# A minibinder against a C1q domain-containing protein of Dreissena polymorpha

Target sequence: MPPPKPLKRQIPERIAFCAGQSAHHVDNLDVHQTILFDEVFSNVGNAYNPNSGVFRVSVSGYYVMSLVYNAGVKTGGITDRYLEVVSNGVKLGDVIVDSSSSPLASATKVWVFHLQRGTDVWVRTTTFGISPNDVHGHSHTMLTGWLLYDD

Starting binder, 90 residues: DDDDDDDDDLEELAELLLAAAQGKPPPPPNNPVEIFNVKGSGATRVASIMQRAFHLYVFADDDDDDDDDFREELREIAREFLEVLRENNQ

Co-folded model of the target and the binder:
Amino acid sequence: MPPPKPLKRQIPERIAFCAGQSAHHVDNLDVHQTILFDEVFSNVGNAYNPNSGVFRVSVSGYYVMSLVYNAGVKTGGITDRYLEVVSNGVKLGDVIVDSSSSPLASATKVWVFHLQRGTDVWVRTTTFGISPNDVHGHSHTMLTGWLLYDD
Amino acid sequence: DDDDDDDDDLEELAELLLAAAQGKPPPPPNNPVEIFNVKGSGATRVASIMQRAFHLYVFADDDDDDDDDFREELREIAREFLEVLRENNQ
Repeated sequence: MPPPKPLKRQIPERIAFCAGQSAHHVDNLDVHQTILFDEVFSNVGNAYNPNSGVFRVSVSGYYVMSLVYNAGVKTGGITDRYLEVVSNGVKLGDVIVDSSSSPLASATKVWVFHLQRGTDVWVRTTTFGISPNDVHGHSHTMLTGWLLYDD
Repeated sequence: DDDDDDDDDLEELAELLLAAAQGKPPPPPNNPVEIFNVKGSGATRVASIMQRAFHLYVFADDDDDDDDDFREELREIAREFLEVLRENNQ
């Protein structure tokens, strides 16, 4: 007998997004300034709002999320640059770009986050490692996320 | 060297993605779980590979009669992640 068909995915709705920045370079970023990923490549389930930079969790579950951070090289000592992923203002994770790299400093982290329906998730600058911060956009710095499975 | 620990993590990611596509896997033991932390030239490659995994996982048809092709593509994505890790750890 042929094997049974695979079980249908257990999520009530496919939720996924991938967004970057349309600007080539965003500079002079203050502490706790929200990073707008305004250039949307995918937004399945319409959970990501490019005007606010906010991902609204519509289904409680486990999400794969990835943040690629590119920033210009800074001189004059240690110039680590931090972006943090936050849920309702509470840090979930961060990406740190080491300024020793040339021509661009670059780092990527990938996480699984357990998120509750109604939670807002966004990316912002932090209090660490920076005077004005910066982000190299134009598809270099990107946020990606999708619902892996629901609760 | 100690490269075999990286291989185990990537196989686990591929099996997690496969399990999620067919049903719920066991919950991760912690929140958050950091899967990758990649710097330098590999960082944008990981983003590209994540977009491929995203596309495969999000748009895979649950009526697909050929589960083996889906599984093989997920394993290929996991192998690409492993390649990036090896390059960035050298």

The site on this C1q domain-containing protein is mainly a surface of β-strands. Binder residues 33–38 form a strand that pairs with target Thr108–Val112. The binder's second helix lies across target Val68, Val110 and Trp146, its first helix meets target Leu148, and a proline-rich loop runs past target Tyr149 and Tyr62.

All structures and outcomes here are computed predictions, and none has been measured. Each round is compared with the parent, the best design up to that point.

## Round 1: Lys24Arg and Ala47Leu

Binder Lys24, in the loop, touches target Tyr149, forms a salt bridge with Asp150 and hydrogen-bonds to the backbone of Asp150 and Asp151. Binder Ala47, in the second helix, rests on target Val68. With both replaced, predicted affinity is lower, and the parent stays. The variant cannot be placed reliably. Leucine may crowd a tight spot, or arginine may fit the polar network poorly.

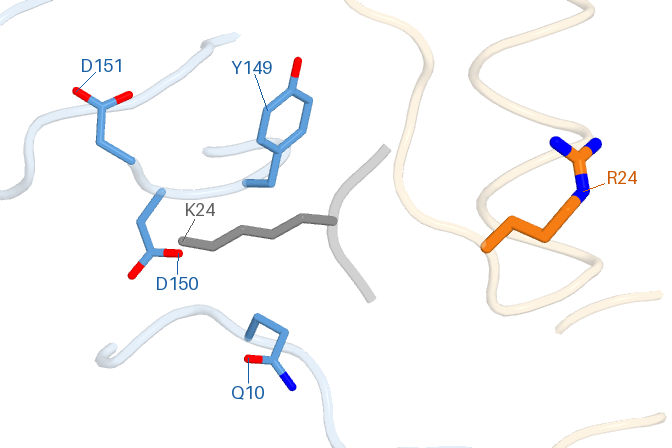
Lys24Arg, overlaid on the parent's pose near target Tyr149, Asp150 and Asp151, with the old side chain gray, the new one orange and target residues blue. Dashes in these pictures mark polar contacts in a single prediction; a bond that most other predictions lack is treated as absent in the text.

## Round 2: Tyr57Phe

Binder Tyr57, in the second helix, lies against target Trp146 and Leu148 and hydrogen-bonds to the Leu148 backbone. Predicted affinity is essentially unchanged, so tyrosine stays. Phenylalanine keeps the packing but loses the hydrogen bond, and several contacts of binder Lys24 lapse. The ring appears to matter more than its hydroxyl.

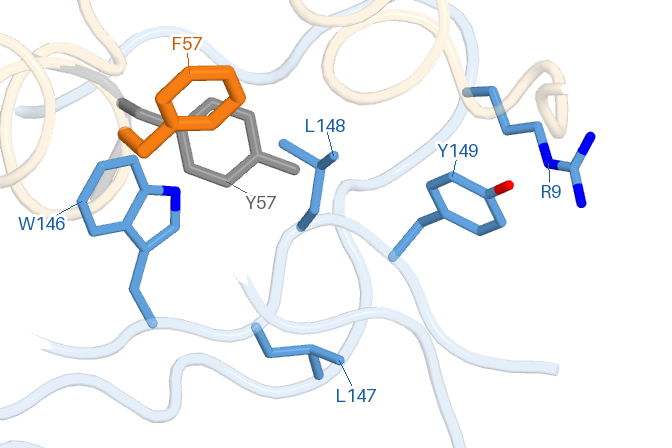
Tyr57Phe beside target Trp146, Leu148 and Tyr149.

## Round 3: Phe36Lys

Binder Phe36, in the strand, pairs with the backbone of target Val110 and also packs against that residue. Lysine gives lower predicted affinity and is dropped. No dependable binding geometry emerges, but a charge beside a nonpolar valine is a plausible liability.

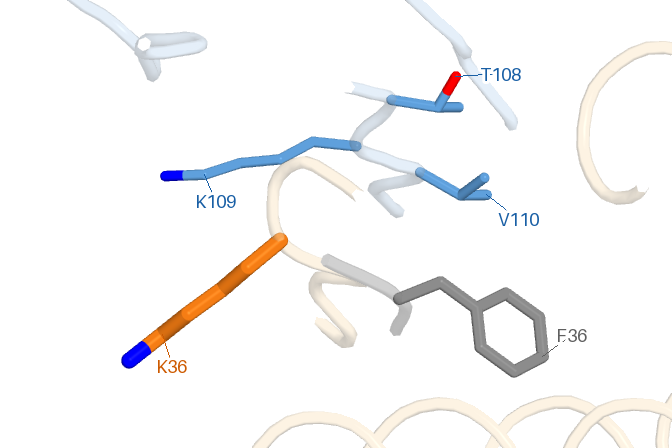
Phe36Lys, overlaid on the parent's pose near target Thr108, Lys109 and Val110.

## Round 4: Val33Tyr

Binder Val33 begins the strand, pairing with the backbone of target Val112. Predicted affinity is higher with tyrosine, and this variant becomes the parent. The pairing persists, while the new contacts arise elsewhere: binder Pro28 meets target Val112, binder Lys39 forms a salt bridge with target Asp98, and binder Gln51 hydrogen-bonds to target Thr144. Tyrosine suits β-strands and may help indirectly by settling the binder.

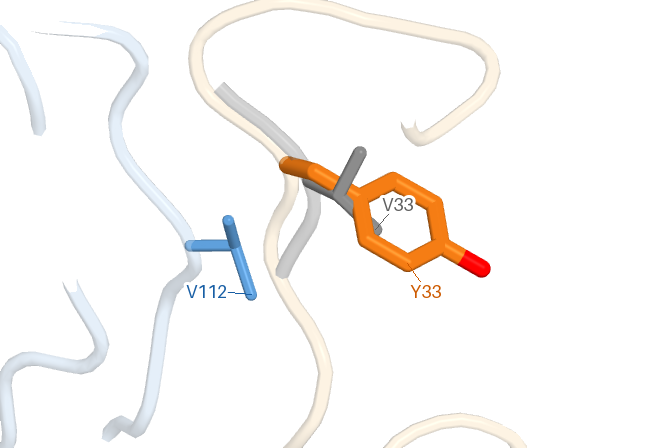
Val33Tyr next to target Val112.

## Round 5: Leu16Gln

Binder Leu16, in the first helix, sits against target Leu148. The substitution leaves predicted affinity lower and is set aside. Glutamine finds no lasting partner, and the bond from binder Gln51 to target Thr144 disappears. A polar amide is probably a poor cover for this hydrophobic patch.

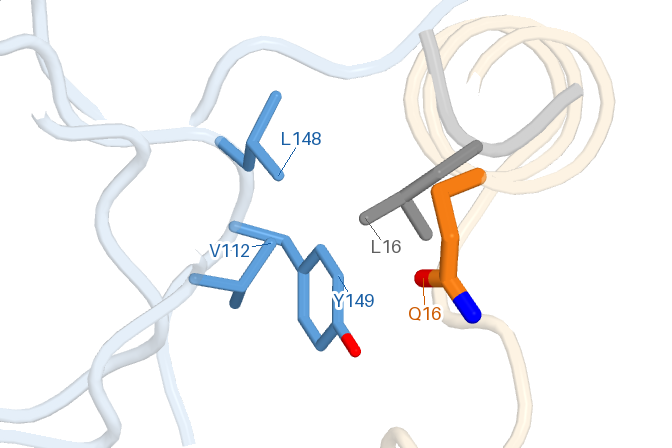
Leu16Gln near target Val112, Leu148 and Tyr149.

## Round 6: Ile35Val

Binder Ile35, in the strand, pairs with target Val110 and contacts both Val110 and Val112. Predicted affinity is lower, so the parent stands. Valine preserves the pairing but touches target Trp111 instead of Val112, and binder Lys24 leaves target Tyr149. In this parent, the extra carbon of isoleucine may be needed to reach Val112.

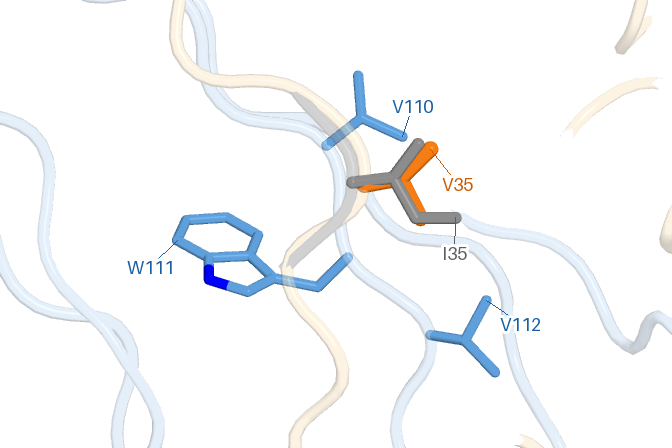
Ile35Val against target Val110, Trp111 and Val112.

## Round 7: Phe36Ala

Binder Phe36 still meets target Val110 through backbone pairing and packing. Alanine brings higher predicted affinity and is carried forward. It keeps both interactions, and binder Asp62 gains a salt bridge with target Arg14. The ring is evidently dispensable. Since lysine fared worse, the position seems to favor a small, uncharged side chain.

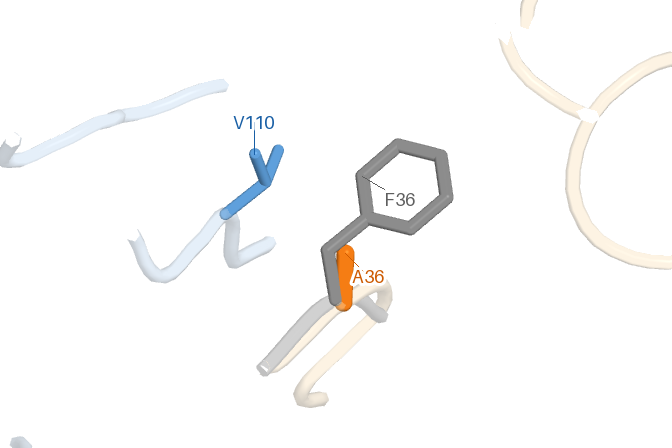
Phe36Ala beside target Val110.

## Round 8: Asn31Pro

Binder Asn31, just before the strand, touches target His114 and hydrogen-bonds to its backbone. With proline, predicted affinity is lower, and asparagine is retained. Proline reaches target Tyr62, Val112, Phe113 and His114 but cannot donate a hydrogen bond. Binder Lys24 also loses its hold on target Tyr149 and Asp150. Wider packing apparently fails to repay these losses.

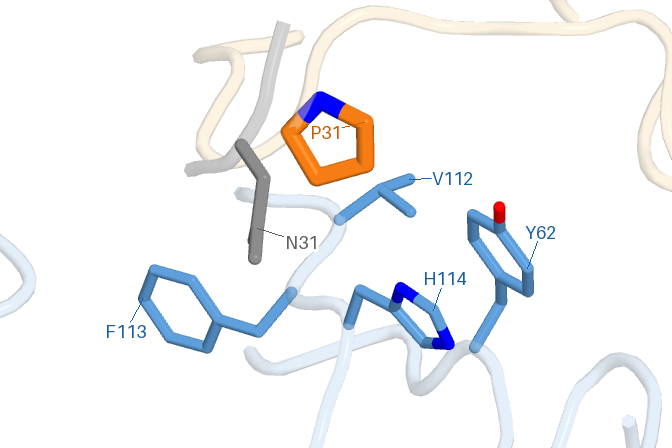
Asn31Pro among target Tyr62, Val112, Phe113 and His114.

## Round 9: Asp64His

Binder Asp64, in the loop after the second helix, only grazes target Lys8. Predicted affinity stays about level, and the parent is kept. Histidine makes no persistent contact, which suggests a peripheral position.

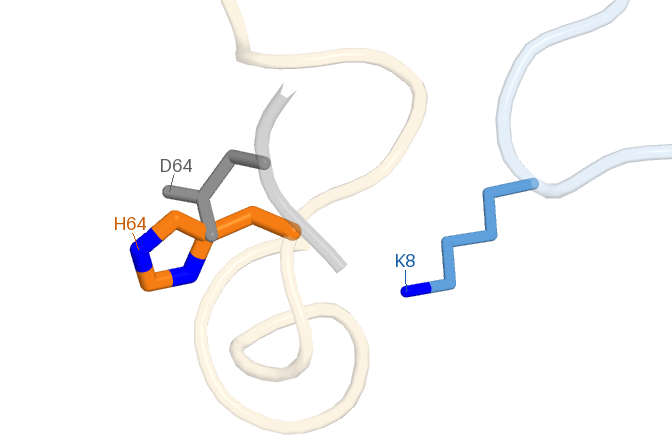
Asp64His near target Lys8.

## Round 10: Leu16Gln, Ala20Val and Tyr57Phe

In the current parent, binder Leu16 brushes target Val112 and Leu148, its helix neighbor Ala20 rests on target Leu148, and binder Tyr57 meets target Trp146. The combination has lower predicted affinity and is discarded. Gln16 again lacks a partner, Val20 stays on Leu148, and Phe57 covers Trp146 and Leu148. Binder Lys24 loses its links to target Asp150 and Asp151. Round 5 makes glutamine a suspect, though valine may contribute.

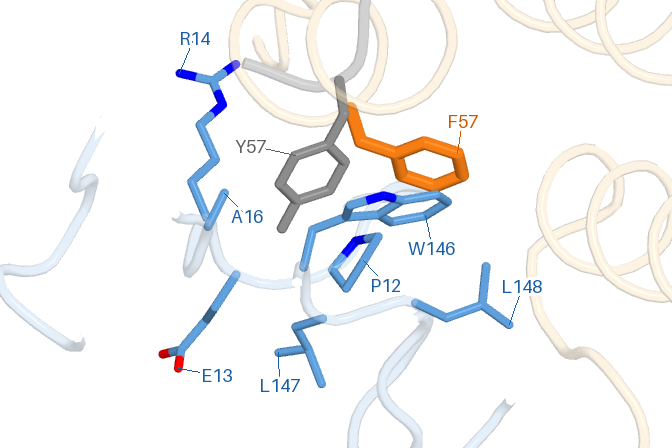
Tyr57Phe with target Arg14, Ala16, Trp146 and Leu148.

## Round 11: Lys39Leu, Val46Asn and Ala47Ser

Binder Lys39, at the strand's end, forms a salt bridge with target Asp98. In the binder's second helix, Val46 contacts target Thr108 and Ala47 contacts target Val68. Predicted affinity is much lower, and none of the three is kept. Leu39 only skims target Ile96, Ser106 and Ala107, Asn46 skims Thr108, and Ser47 skims Val68 and Met142. Removing a charge pair while making a nonpolar helix face polar probably compounds the cost.

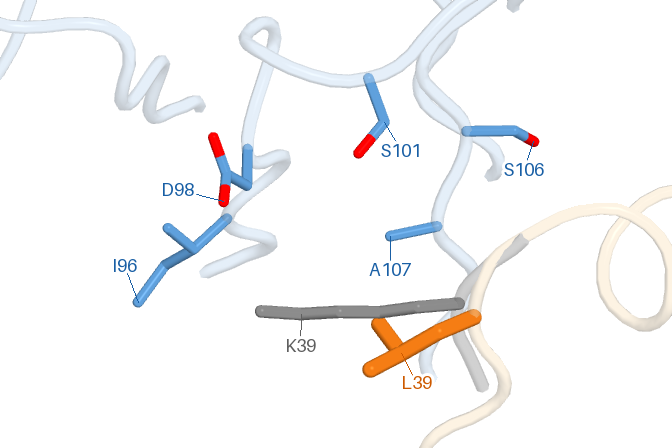
Lys39Leu near target Ile96, Asp98, Ser106 and Ala107.

## Round 12: Leu13Phe, Val46Met and Asp64Glu

Binder Leu13, in the first helix, has no regular target contact. Binder Val46 lies on target Thr108, and binder Asp64 grazes target Lys8. Together the substitutions yield higher predicted affinity, and all enter the parent. Met46 spans target Thr108 and Val110, while Phe13 and Glu64 make no stable contact and binder Asp62 loses its salt bridge. Methionine's longer nonpolar reach is a plausible explanation, but it is not tested alone.

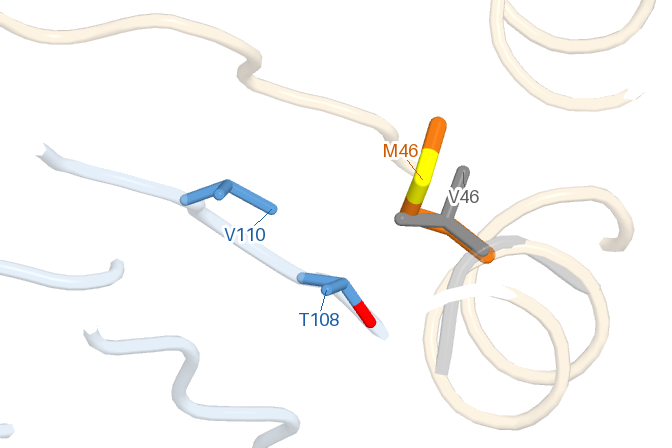
Val46Met against target Thr108 and Val110.

## Round 13: Ile35Val and Asp67Leu

Binder Ile35 pairs with target Val110 and packs against Val110, Trp111 and Val112. Binder Asp67, in the third helix, makes no sustained contact. Predicted affinity is higher, and both substitutions are adopted.

Val35 again gives up Val112, while Leu67 pairs with the backbone of target Leu7 and packs against Arg9. Binder Phe13 now reaches target Val112, binder Leu17 meets target Leu148, and binder Ala21 bonds to the backbone of target Gln10. Binder Lys39 loses its salt bridge. Valine alone was unfavorable in round 6, so Leu67 may drive the gain, or Phe13 may now fill the space valine leaves.

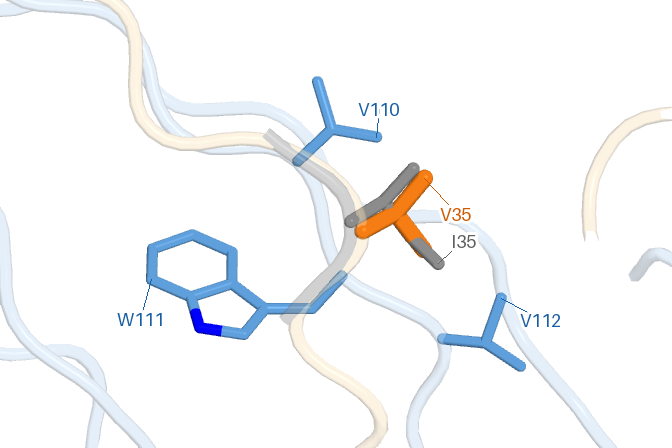
Ile35Val beside target Val110, Trp111 and Val112.

## Round 14: Ala20Val, Asp61Pro and Asp68Glu

Binder Ala20 rests on target Leu148, binder Asp61 in the later loop brushes target Arg9, and binder Asp68 in the third helix has no consistent partner. This set shows lower predicted affinity, leaving the parent in place. Val20 adds target Tyr149, Pro61 grazes target Arg14, and Glu68 remains unengaged. Binder Ala60 gains a bond to target Arg14, but binder Leu17, Ala21 and Leu56 lose their contacts with target Leu148, Gln10 and Arg9, respectively. Valine may push the first helix away, or proline may redirect the loop.

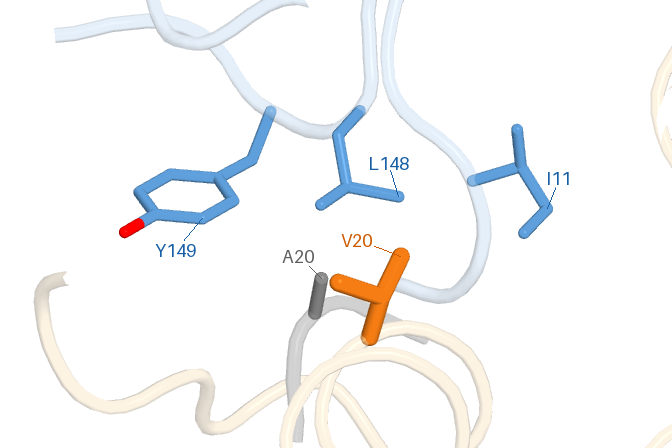
Ala20Val near target Ile11, Leu148 and Tyr149.

## Round 15: Pro32Val

Binder Pro32, leading into the strand, lies against target Phe113. For valine, predicted affinity is lower, so proline stays. The Phe113 contact survives, but binder Pro28 leaves target Val112 and binder Asn31 loses its bond to target His114. Proline's rigidity probably holds these neighbors in position.

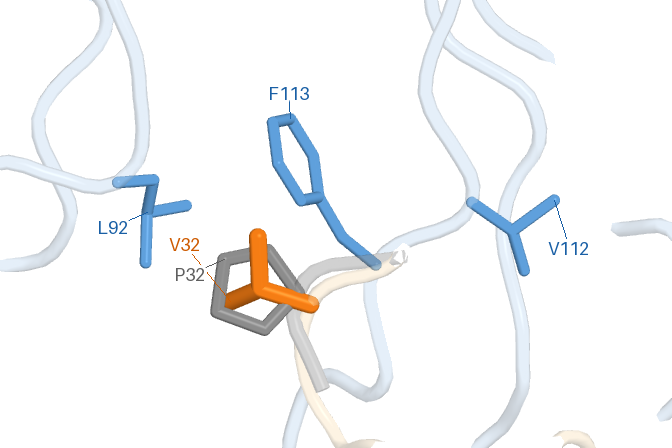
Pro32Val beside target Leu92, Val112 and Phe113.

## Round 16: Met50Leu, Glu64Pro and Asp65Trp

Binder Met50, in the second helix, contacts target Ser66, Val110 and Trp146. In the binder's following loop, Glu64 grazes target Pro6 and Asp65 grazes target Lys8. Predicted affinity is lower, and the variant is not retained. Leu50 keeps methionine's partners, Pro64 has no stable contact, and Trp65 skims target Pro6 and Leu7. Binder Leu56 and Leu67 both lose contact with target Arg9. The loop may be distorted, although a poorer fit of leucine is also possible.

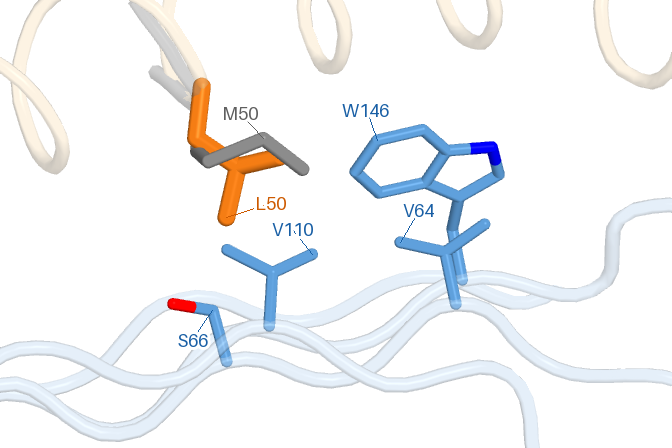
Met50Leu among target Val64, Ser66, Val110 and Trp146.

## The final design

The best design overall comes from round 13 and carries Leu13Phe, Val33Tyr, Ile35Val, Phe36Ala, Val46Met, Asp64Glu and Asp67Leu. Its predicted affinity is much higher than that of the starting binder, and its interface is modelled with confidence.

Final sequence: DDDDDDDDDLEEFAELLLAAAQGKPPPPPNNPYEVANVKGSGATRMASIMQRAFHLYVFADDDEDDLDDFREELREIAREFLEVLRENNQ

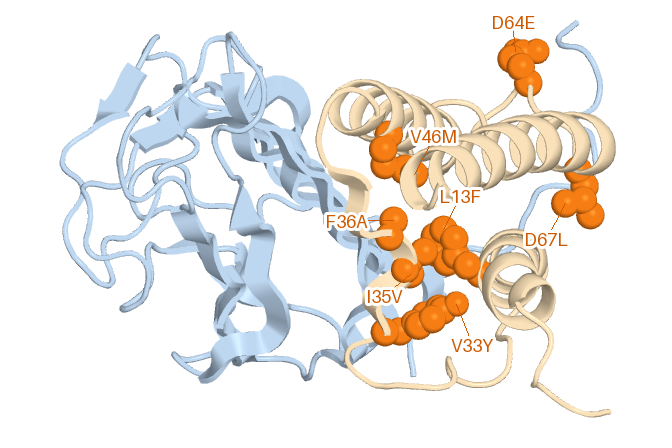
The whole final complex, with the target pale blue, the binder pale orange and side chains that differ from the start as orange spheres.

## What this target wants from a binder

The predictions favor a binder strand at 33–38 paired with target Thr108–Val112, with tyrosine at 33 and a small, uncharged residue at 36. Proline at 32 and a hydrogen-bond donor at 31 support its approach. The choice between isoleucine and valine at 35 appears to depend on the rest of the binder.

The favored second helix presents a largely nonpolar face: Met46, Ala47 and Met50 over target Thr108, Val68 and Val110, and aromatic rings at 54 and 57 against target Trp146. Binder Leu16, Leu17 and Ala20 cover target Leu148, and binder Phe13 meets target Val112. At the edges, binder Lys24 pairs with target Asp150, and binder Leu67 engages target Leu7 and Arg9.

The predictions argue against glutamine at 16, lysine at 36, proline at 31 and valine at 32. On the weaker evidence of combined substitutions, they also discourage polar residues at 46 and 47, larger side chains at 20 and 47, and prolines at 61 and 64.